Client: What is the target, and where does the antibody sit?

Consultant: It is fumarylacetoacetase, an enzyme of tyrosine breakdown, here an animal sequence that may cover just one domain. The site combines helical surface with neighbouring loops. All structures and binding changes come from computer prediction, with no laboratory measurement.

Client: The target sequence is MSFISIPKNCHFSYQNLPYGIFCSPNNLKPRPGVAIGNHVLDLSVIKHLFQGPLMKNVQDVFSEETLNRFMSLGKDCWHEARKTLKSLLSADNPILRDDVTLRSKAFVPLDTVTMHLPAKLVYK

The starting antibody Fv is VH: QVQLQQSGPELEKPGASVKISCKASGYDIDDLFINWVKQSHGKSLEWIGLILIFLALTSYNQKFRGKATLTVDKSSSTAYMDLLSLTSEDSAVYFCARYDFFERRDFYWGSGTPVTVSS VL: DIELTQSPAIMSASPGEKVTMTCSASSSIGYVHWYQQKSGTSPKRWIYDTSNLDSGVPGRFSGSGSGNSYSLTISSVEAEDDATYYCQQTHHSPRTFGSGTKVEIK

Folding the sequences together gives this model.
Amino acid sequence: MSFISIPKNCHFSYQNLPYGIFCSPNNLKPRPGVAIGNHVLDLSVIKHLFQGPLMKNVQDVFSEETLNRFMSLGKDCWHEARKTLKSLLSADNPILRDDVTLRSKAFVPLDTVTMHLPAKLVYK
Amino acid sequence: QVQLQQSGPELEKPGASVKISCKASGYDIDDLFINWVKQSHGKSLEWIGLILIFLALTSYNQKFRGKATLTVDKSSSTAYMDLLSLTSEDSAVYFCARYDFFERRDFYWGSGTPVTVSS
Amino acid sequence: DIELTQSPAIMSASPGEKVTMTCSASSSIGYVHWYQQKSGTSPKRWIYDTSNLDSGVPGRFSGSGSGNSYSLTISSVEAEDDATYYCQQTHHSPRTFGSGTKVEIK
Repeated sequence: MSFISIPKNCHFSYQNLPYGIFCSPNNLKPRPGVAIGNHVLDLSVIKHLFQGPLMKNVQDVFSEETLNRFMSLGKDCWHEARKTLKSLLSADNPILRDDVTLRSKAFVPLDTVTMHLPAKLVYK
Repeated sequence: QVQLQQSGPELEKPGASVKISCKASGYDIDDLFINWVKQSHGKSLEWIGLILIFLALTSYNQKFRGKATLTVDKSSSTAYMDLLSLTSEDSAVYFCARYDFFERRDFYWGSGTPVTVSS
Repeated sequence: DIELTQSPAIMSASPGEKVTMTCSASSSIGYVHWYQQKSGTSPKRWIYDTSNLDSGVPGRFSGSGSGNSYSLTISSVEAEDDATYYCQQTHHSPRTFGSGTKVEIK
């Protein structure tokens, strides 16, 4: 369960968390994000929270304009990043939930962005 | 079974500092929140804060910012709480409690560490 | 901070009686947890997410409520239920506990 409200029948559930590249009206730089509910979580804003042993020294992959370098890190890094995201988005975890300033910067309404999922949109 | 072993009772003077340990045994503690809770004699429970072991990230009750510092040593599976600038109001039993936020089960409390601050 | 007010502060009951205690929040929350603490021991989580019994909790216990009003009920108290019961909210930081309801079994 996440502290982000997820509409019924939404594809972007807490269990799914698809990665993509997005830009927004206030920041046209393409950057990595994760779809959850009606929002995109801007990974460039929260990259400093990826403090697990594999990701802590490569957080800058979330400042890039593609997911190519992140995808090249391998499955152990992807698993750790997913574990971090599931932790931070959990309803019981106050670290991101209750940081009002960070939360307001990190979550962007999905209906205001252009978002591309790397395997489904860019190559299909 | 998972157990939380807390350090023993502390007797300190005003102005001193104390470091309380909470050692988890029985498995990898990476997926755990370690909560810290104060219980003063004859009073209710107060949440001090928590530490997410995997990320070493913390969340504090604002009342305890500057009083308590939460840390973890992953190699020994031990969480620590430092209490600074002790006063008689810090005399209490301090509990650590673990919660697995992925399983949302197996919530266990340590046995408690009494701290007495006397003049 | 969300204040949790528990009522009554102290109650007495005879074995077999039904008892109900309440936990009232100063503003709306999503759920509460309940803890049992016997004298000289650590608290134990008893009921989580308002109505779910933790492992090993007898079926005579139940929890209910929503918004800012929650309750714990013991359908038929037994001597081993002599304890103090605390509610807790974790919906907003700081996490807060109620002042407790002490149940004395005669």

I number each chain sequentially, with HC and LC for the antibody's heavy and light chains. What does HC p.Leu57Trp do?

Consultant: Leu57, in CDR-H2, rests against target Leu49 and Ile95. The predicted effect is strongly negative. No reliable complex emerges, perhaps because tryptophan is too bulky for this hydrophobic spot.

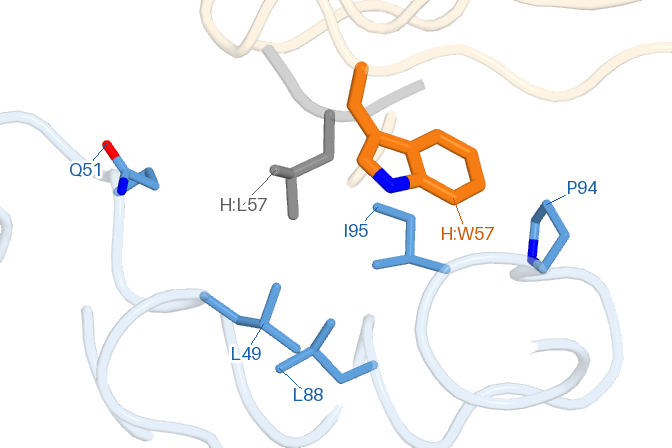
HC p.Leu57Trp near target Leu49 and Ile95, with the old side chain gray, the new one orange and target residues blue. Only one of the repeated predictions is pictured each time, with dashes for its possible hydrogen bonds; a bond that most other predictions lack is treated as absent in the text.

Client: And HC p.Phe54Asp?

Consultant: Phe54 lies across target Gly52, Pro53, Glu80 and Lys83. This variant ranks far lower, and its placement is uncertain. Aspartate probably loses the ring's broad packing while bringing negative charge near Glu80.

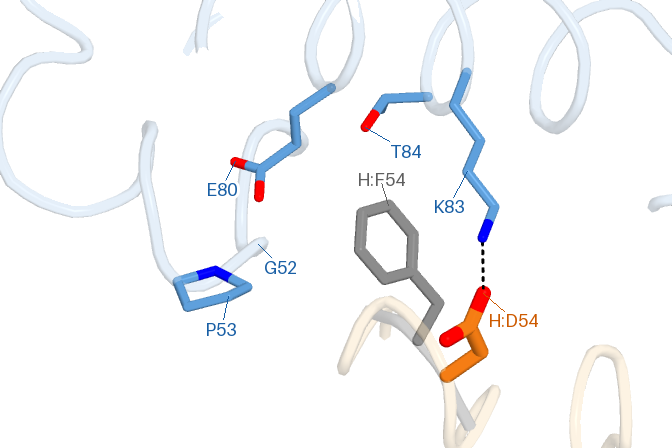
HC p.Phe54Asp beside target Gly52, Pro53, Glu80 and Lys83.

Client: What about HC p.Phe102Glu with LC p.His92Ser?

Consultant: Phe102, in CDR-H3, leans on target Lys83 and Lys86, while His92 grazes target Arg97 and Asp98. The pair is predicted to be beneficial and becomes the working design. Glu102 only brushes Lys86, and Ser92 stays peripheral. An acid may suit the nearby lysines, but the contacts don't explain the gain or single out either change.

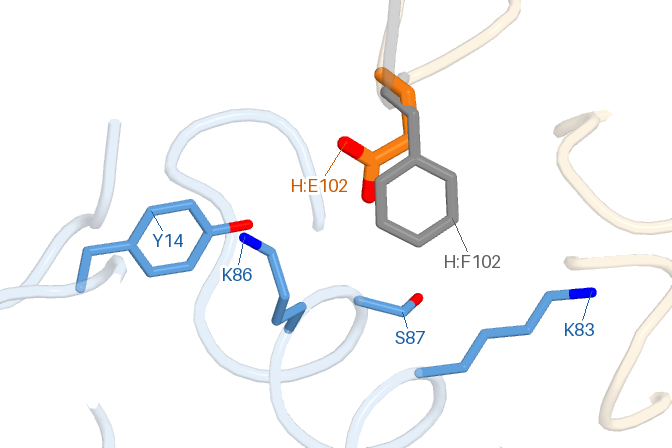
HC p.Phe102Glu near target Lys83, Lys86 and Ser87.

Client: How does HC p.Leu55Arg with LC p.Ser93Asp fare?

Consultant: Leu55 touches target Gln51 and Thr84, and Ser93 hydrogen-bonds to target Asp98. Together they are expected to hurt badly. There is no trustworthy pose to inspect, but Asp93 might repel Asp98, and arginine may fit poorly where leucine sat.

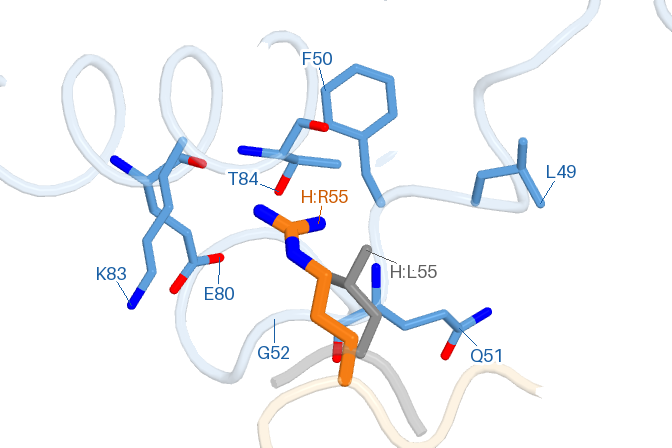
HC p.Leu55Arg, overlaid on the earlier design's pose, near target Gln51 and Thr84.

Client: What happens with HC p.Leu52Val?

Consultant: Leu52 contacts target Ile95. The change is expected to help, so it joins the working design. Valine skims target Ser87, Asn93 and Ile95, while HC Phe54 gains contact with target Pro53 and HC Leu55 with target Leu88. The smaller side chain may let CDR-H2 settle closer, although HC Asp30 loses a salt bridge to target Lys83 and LC Tyr31 a hydrogen bond to target Asp92.

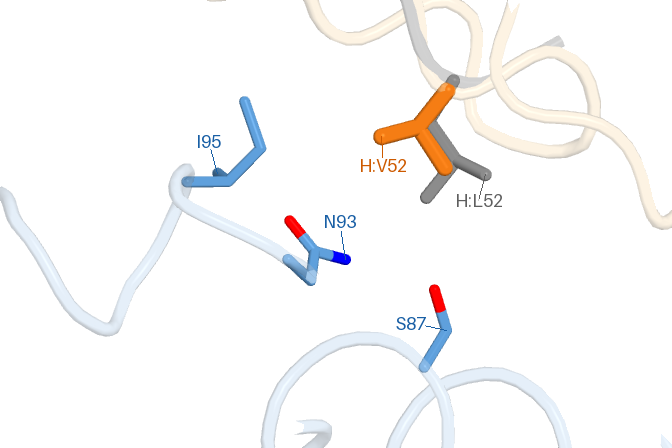
HC p.Leu52Val among target Ser87, Asn93 and Ile95.

Client: And HC p.Tyr99Phe plus HC p.Arg104Lys?

Consultant: Both old residues engage target Asp92, Tyr99 through a hydrogen bond and packing, Arg104 through a salt bridge. The predicted effect is positive, and both changes are kept. Phe99 still lies against Asp92, and Lys104 has no lasting contact. HC Arg105 takes over the salt bridge, and HC Phe101 reaches target Ser90. This rearrangement of CDR-H3 may be the benefit, though neither change can be credited alone.

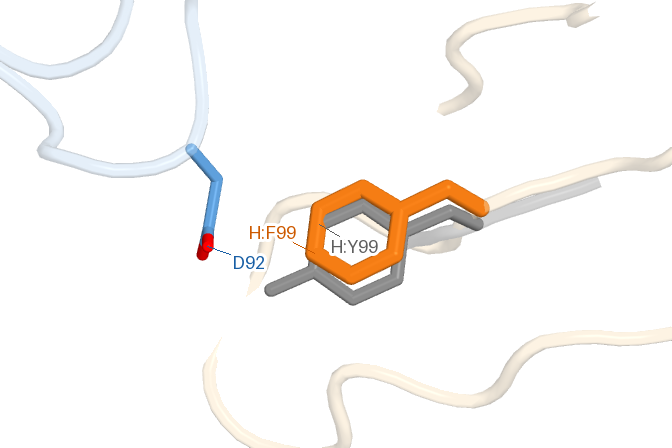
HC p.Tyr99Phe next to target Asp92.

Client: What of HC p.Val52Ile with HC p.Phe101Tyr?

Consultant: In the working design, Val52 meets target Ile95, and Phe101 covers target Lys86, Ser87 and Ser90. The variant ranks lower. Ile52 makes only glancing contacts, Tyr101 keeps just Ser87, and the bridge from HC Arg105 to target Asp92 disappears. Either enlargement could be nudging the loops out of place.

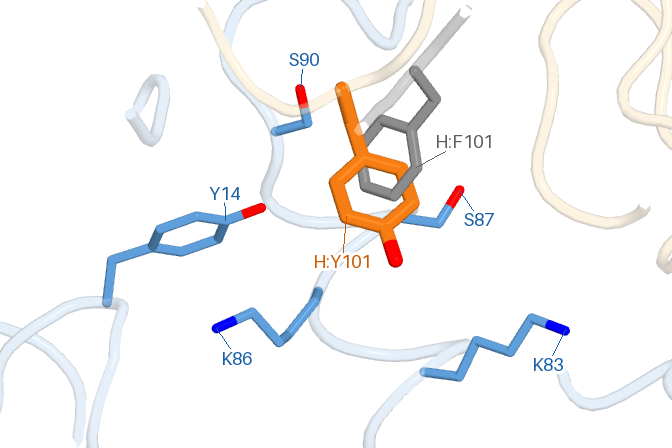
HC p.Phe101Tyr near target Lys86, Ser87 and Ser90.

Client: Suppose HC p.Phe101Tyr comes with HC p.Leu57Gln instead?

Consultant: That alters the same ring, along with the leucine on target Leu49 and Ile95. The combination is predicted to be highly deleterious, with no dependable docking. Polar glutamine plausibly suits those hydrophobic partners poorly, though the tyrosine may contribute.

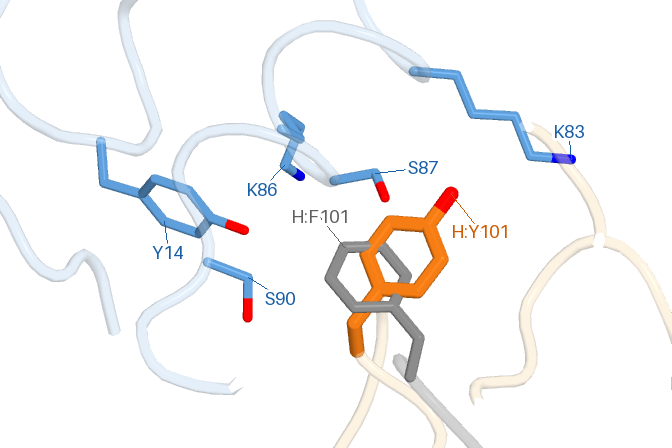
HC p.Phe101Tyr with target Lys83, Lys86, Ser87 and Ser90.

Client: And HC p.Leu57Ile with HC p.Arg105Asn?

Consultant: Leu57 spans target Leu49 and Ile95, and Arg105 pairs with target Asp92. This ranks far below the working design. Ile57 keeps Ile95 but trades Leu49 for target Gln51, and Asn105 finds no stable partner. Altered branching, the missing charge or both could be responsible, and a new salt bridge from HC Glu102 to target Lys86 doesn't compensate.

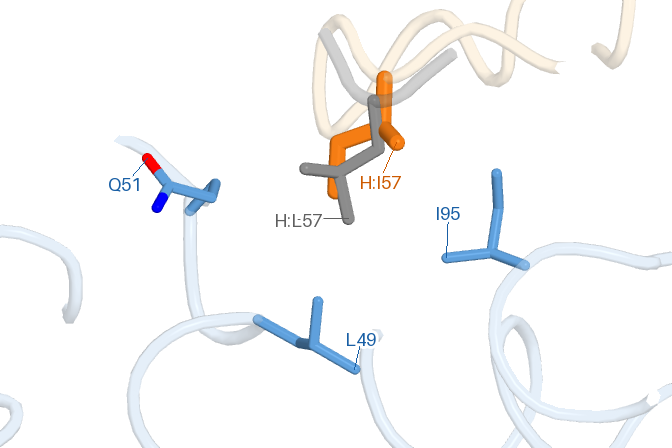
HC p.Leu57Ile near target Leu49, Gln51 and Ile95.

Client: What does HC p.Ser59Leu do?

Consultant: Ser59 sits against target Pro94. Leucine there is expected to hurt substantially. The complex can't be placed with confidence, and I suspect there is too little room beside the proline.

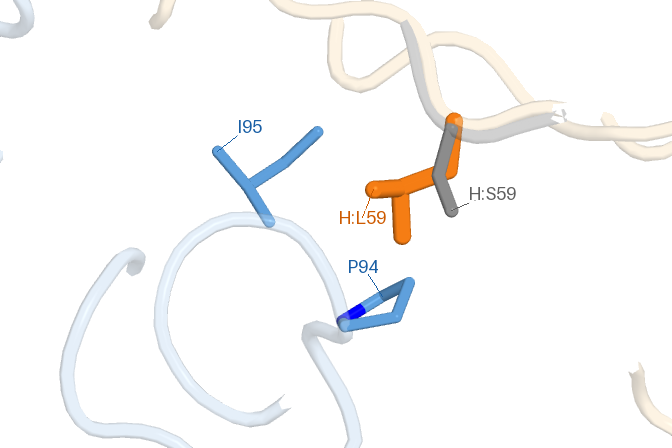
HC p.Ser59Leu, overlaid on the earlier design's pose, beside target Pro94 and Ile95.

Client: How about HC p.Leu55Asn with LC p.His91Glu?

Consultant: Leu55 now touches target Gln51, Thr84 and Leu88, and His91 makes a backbone hydrogen bond to target Arg97. The predicted effect is large and negative. Glu91 preserves that bond, but Asn55 retains only Gln51, and HC Phe54 slips off target Gly52 and Glu80. Lost hydrophobic packing seems the likelier cause, though the changes aren't separated.

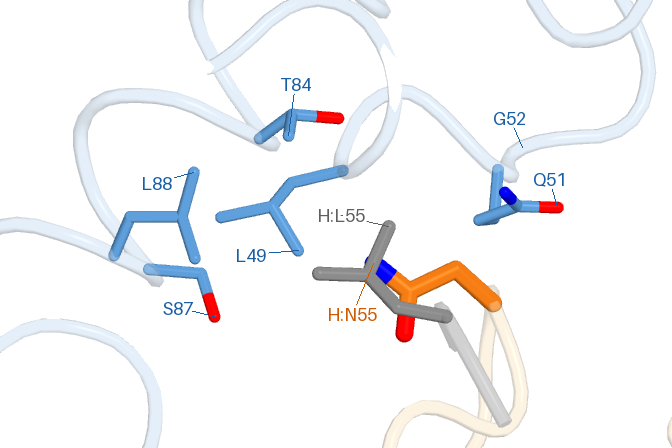
HC p.Leu55Asn near target Gln51, Thr84 and Leu88.

Client: And HC p.Phe33Asn with HC p.Lys104Arg?

Consultant: Phe33, in CDR-H1, rests on target Asn93, while Lys104 has no regular partner. The pair is predicted to be deleterious. Arg104 regains its bridge to target Asp92, but Asn33 makes no persistent contact, and HC Phe99 leaves Asp92. Losing the ring may cost more than the bridge returns.

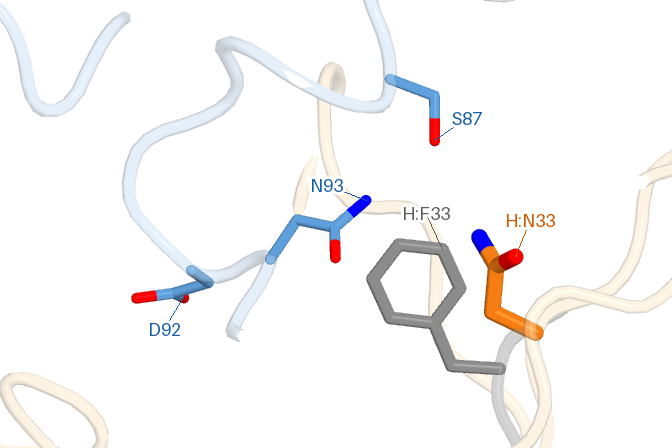
HC p.Phe33Asn near target Ser87, Asp92 and Asn93.

Client: What about HC p.Phe33Tyr with HC p.Ser59Thr?

Consultant: The old residues touch target Asn93 and Pro94, respectively. This variant ranks lower. Tyr33 adds a hydrogen bond to target Ser87 and contact with target Asp92, and Thr59 also reaches target Ile95. However, HC Leu55 loses target Leu88 and HC Phe101 loses target Ser90, so the added bulk may disturb the surrounding fit.

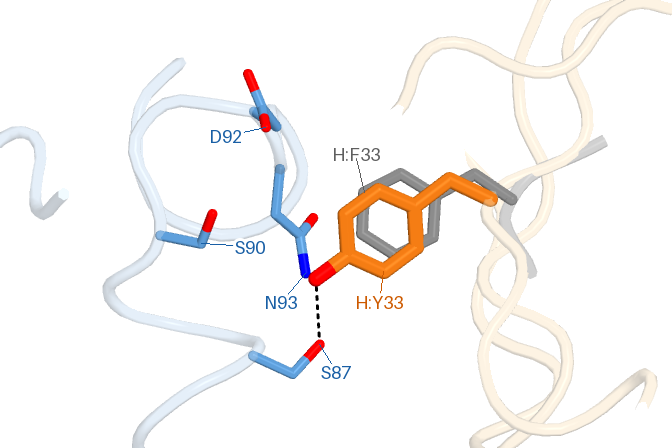
HC p.Phe33Tyr with target Ser87, Ser90, Asp92 and Asn93.

Client: And HC p.Phe33Ile with HC p.Phe99Val?

Consultant: Those rings lie on target Asn93 and Asp92, respectively. Replacing them is expected to hurt. Both new residues still reach that loop, but contacts elsewhere go, including HC Val52 with target Ile95 and the LC His91 bond to target Arg97. Smaller, branched side chains may support the arrangement less well than flat rings.

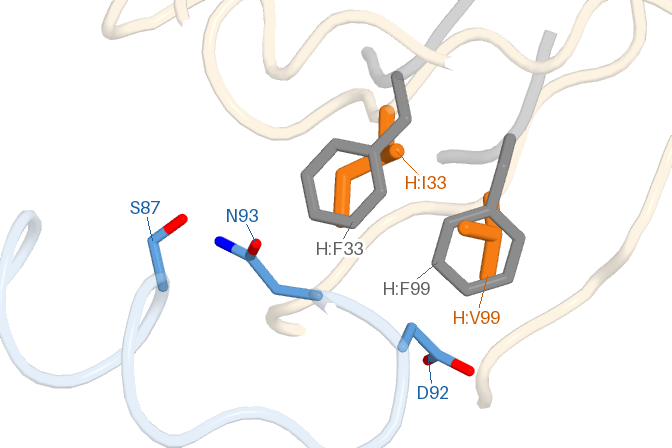
HC p.Phe33Ile and HC p.Phe99Val near target Ser87, Asp92 and Asn93.

Client: Which design comes out on top?

Consultant: The one carrying HC p.Leu52Val, p.Tyr99Phe, p.Phe102Glu and p.Arg104Lys, plus LC p.His92Ser. It ranks far above the start, with a confidently predicted interface.

Its sequence is VH: QVQLQQSGPELEKPGASVKISCKASGYDIDDLFINWVKQSHGKSLEWIGLIVIFLALTSYNQKFRGKATLTVDKSSSTAYMDLLSLTSEDSAVYFCARFDFEEKRDFYWGSGTPVTVSS VL: DIELTQSPAIMSASPGEKVTMTCSASSSIGYVHWYQQKSGTSPKRWIYDTSNLDSGVPGRFSGSGSGNSYSLTISSVEAEDDATYYCQQTHSSPRTFGSGTKVEIK

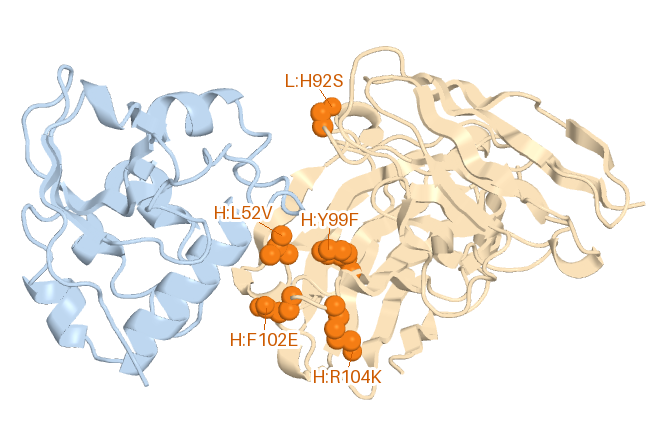
The final complex, with the target pale blue, the binder pale orange and side chains that differ from the start as orange spheres.

Client: So what does this target want from a binder?

Consultant: The predictions favor a closely fitted, hydrophobic CDR-H2: HC Phe54 over target Gly52, Glu80 and Lys83, HC Leu55 against target Thr84 and Leu88, and HC Leu57 on target Leu49 and Ile95. Small residues suit HC 52 and 59, beside target Ile95 and Pro94. Phenylalanines at HC 33, 99 and 101 cover target Asn93, Asp92 and the stretch around Ser87, though the evidence for them comes from paired changes.

Around that core, the favored design has salt bridges from HC Asp31 to target Lys83 and HC Arg105 to target Asp92. LC Thr90, His91, Ser93 and Arg95 hydrogen-bond to the target loop bearing Asp92, Arg97 and Asp98.

The predictions argue against extra bulk at HC 57 or 59, an acid at HC 54 and, less directly, polar replacements for HC Leu55 or Leu57. They also caution against gaining a hydrogen bond or salt bridge at the expense of existing packing.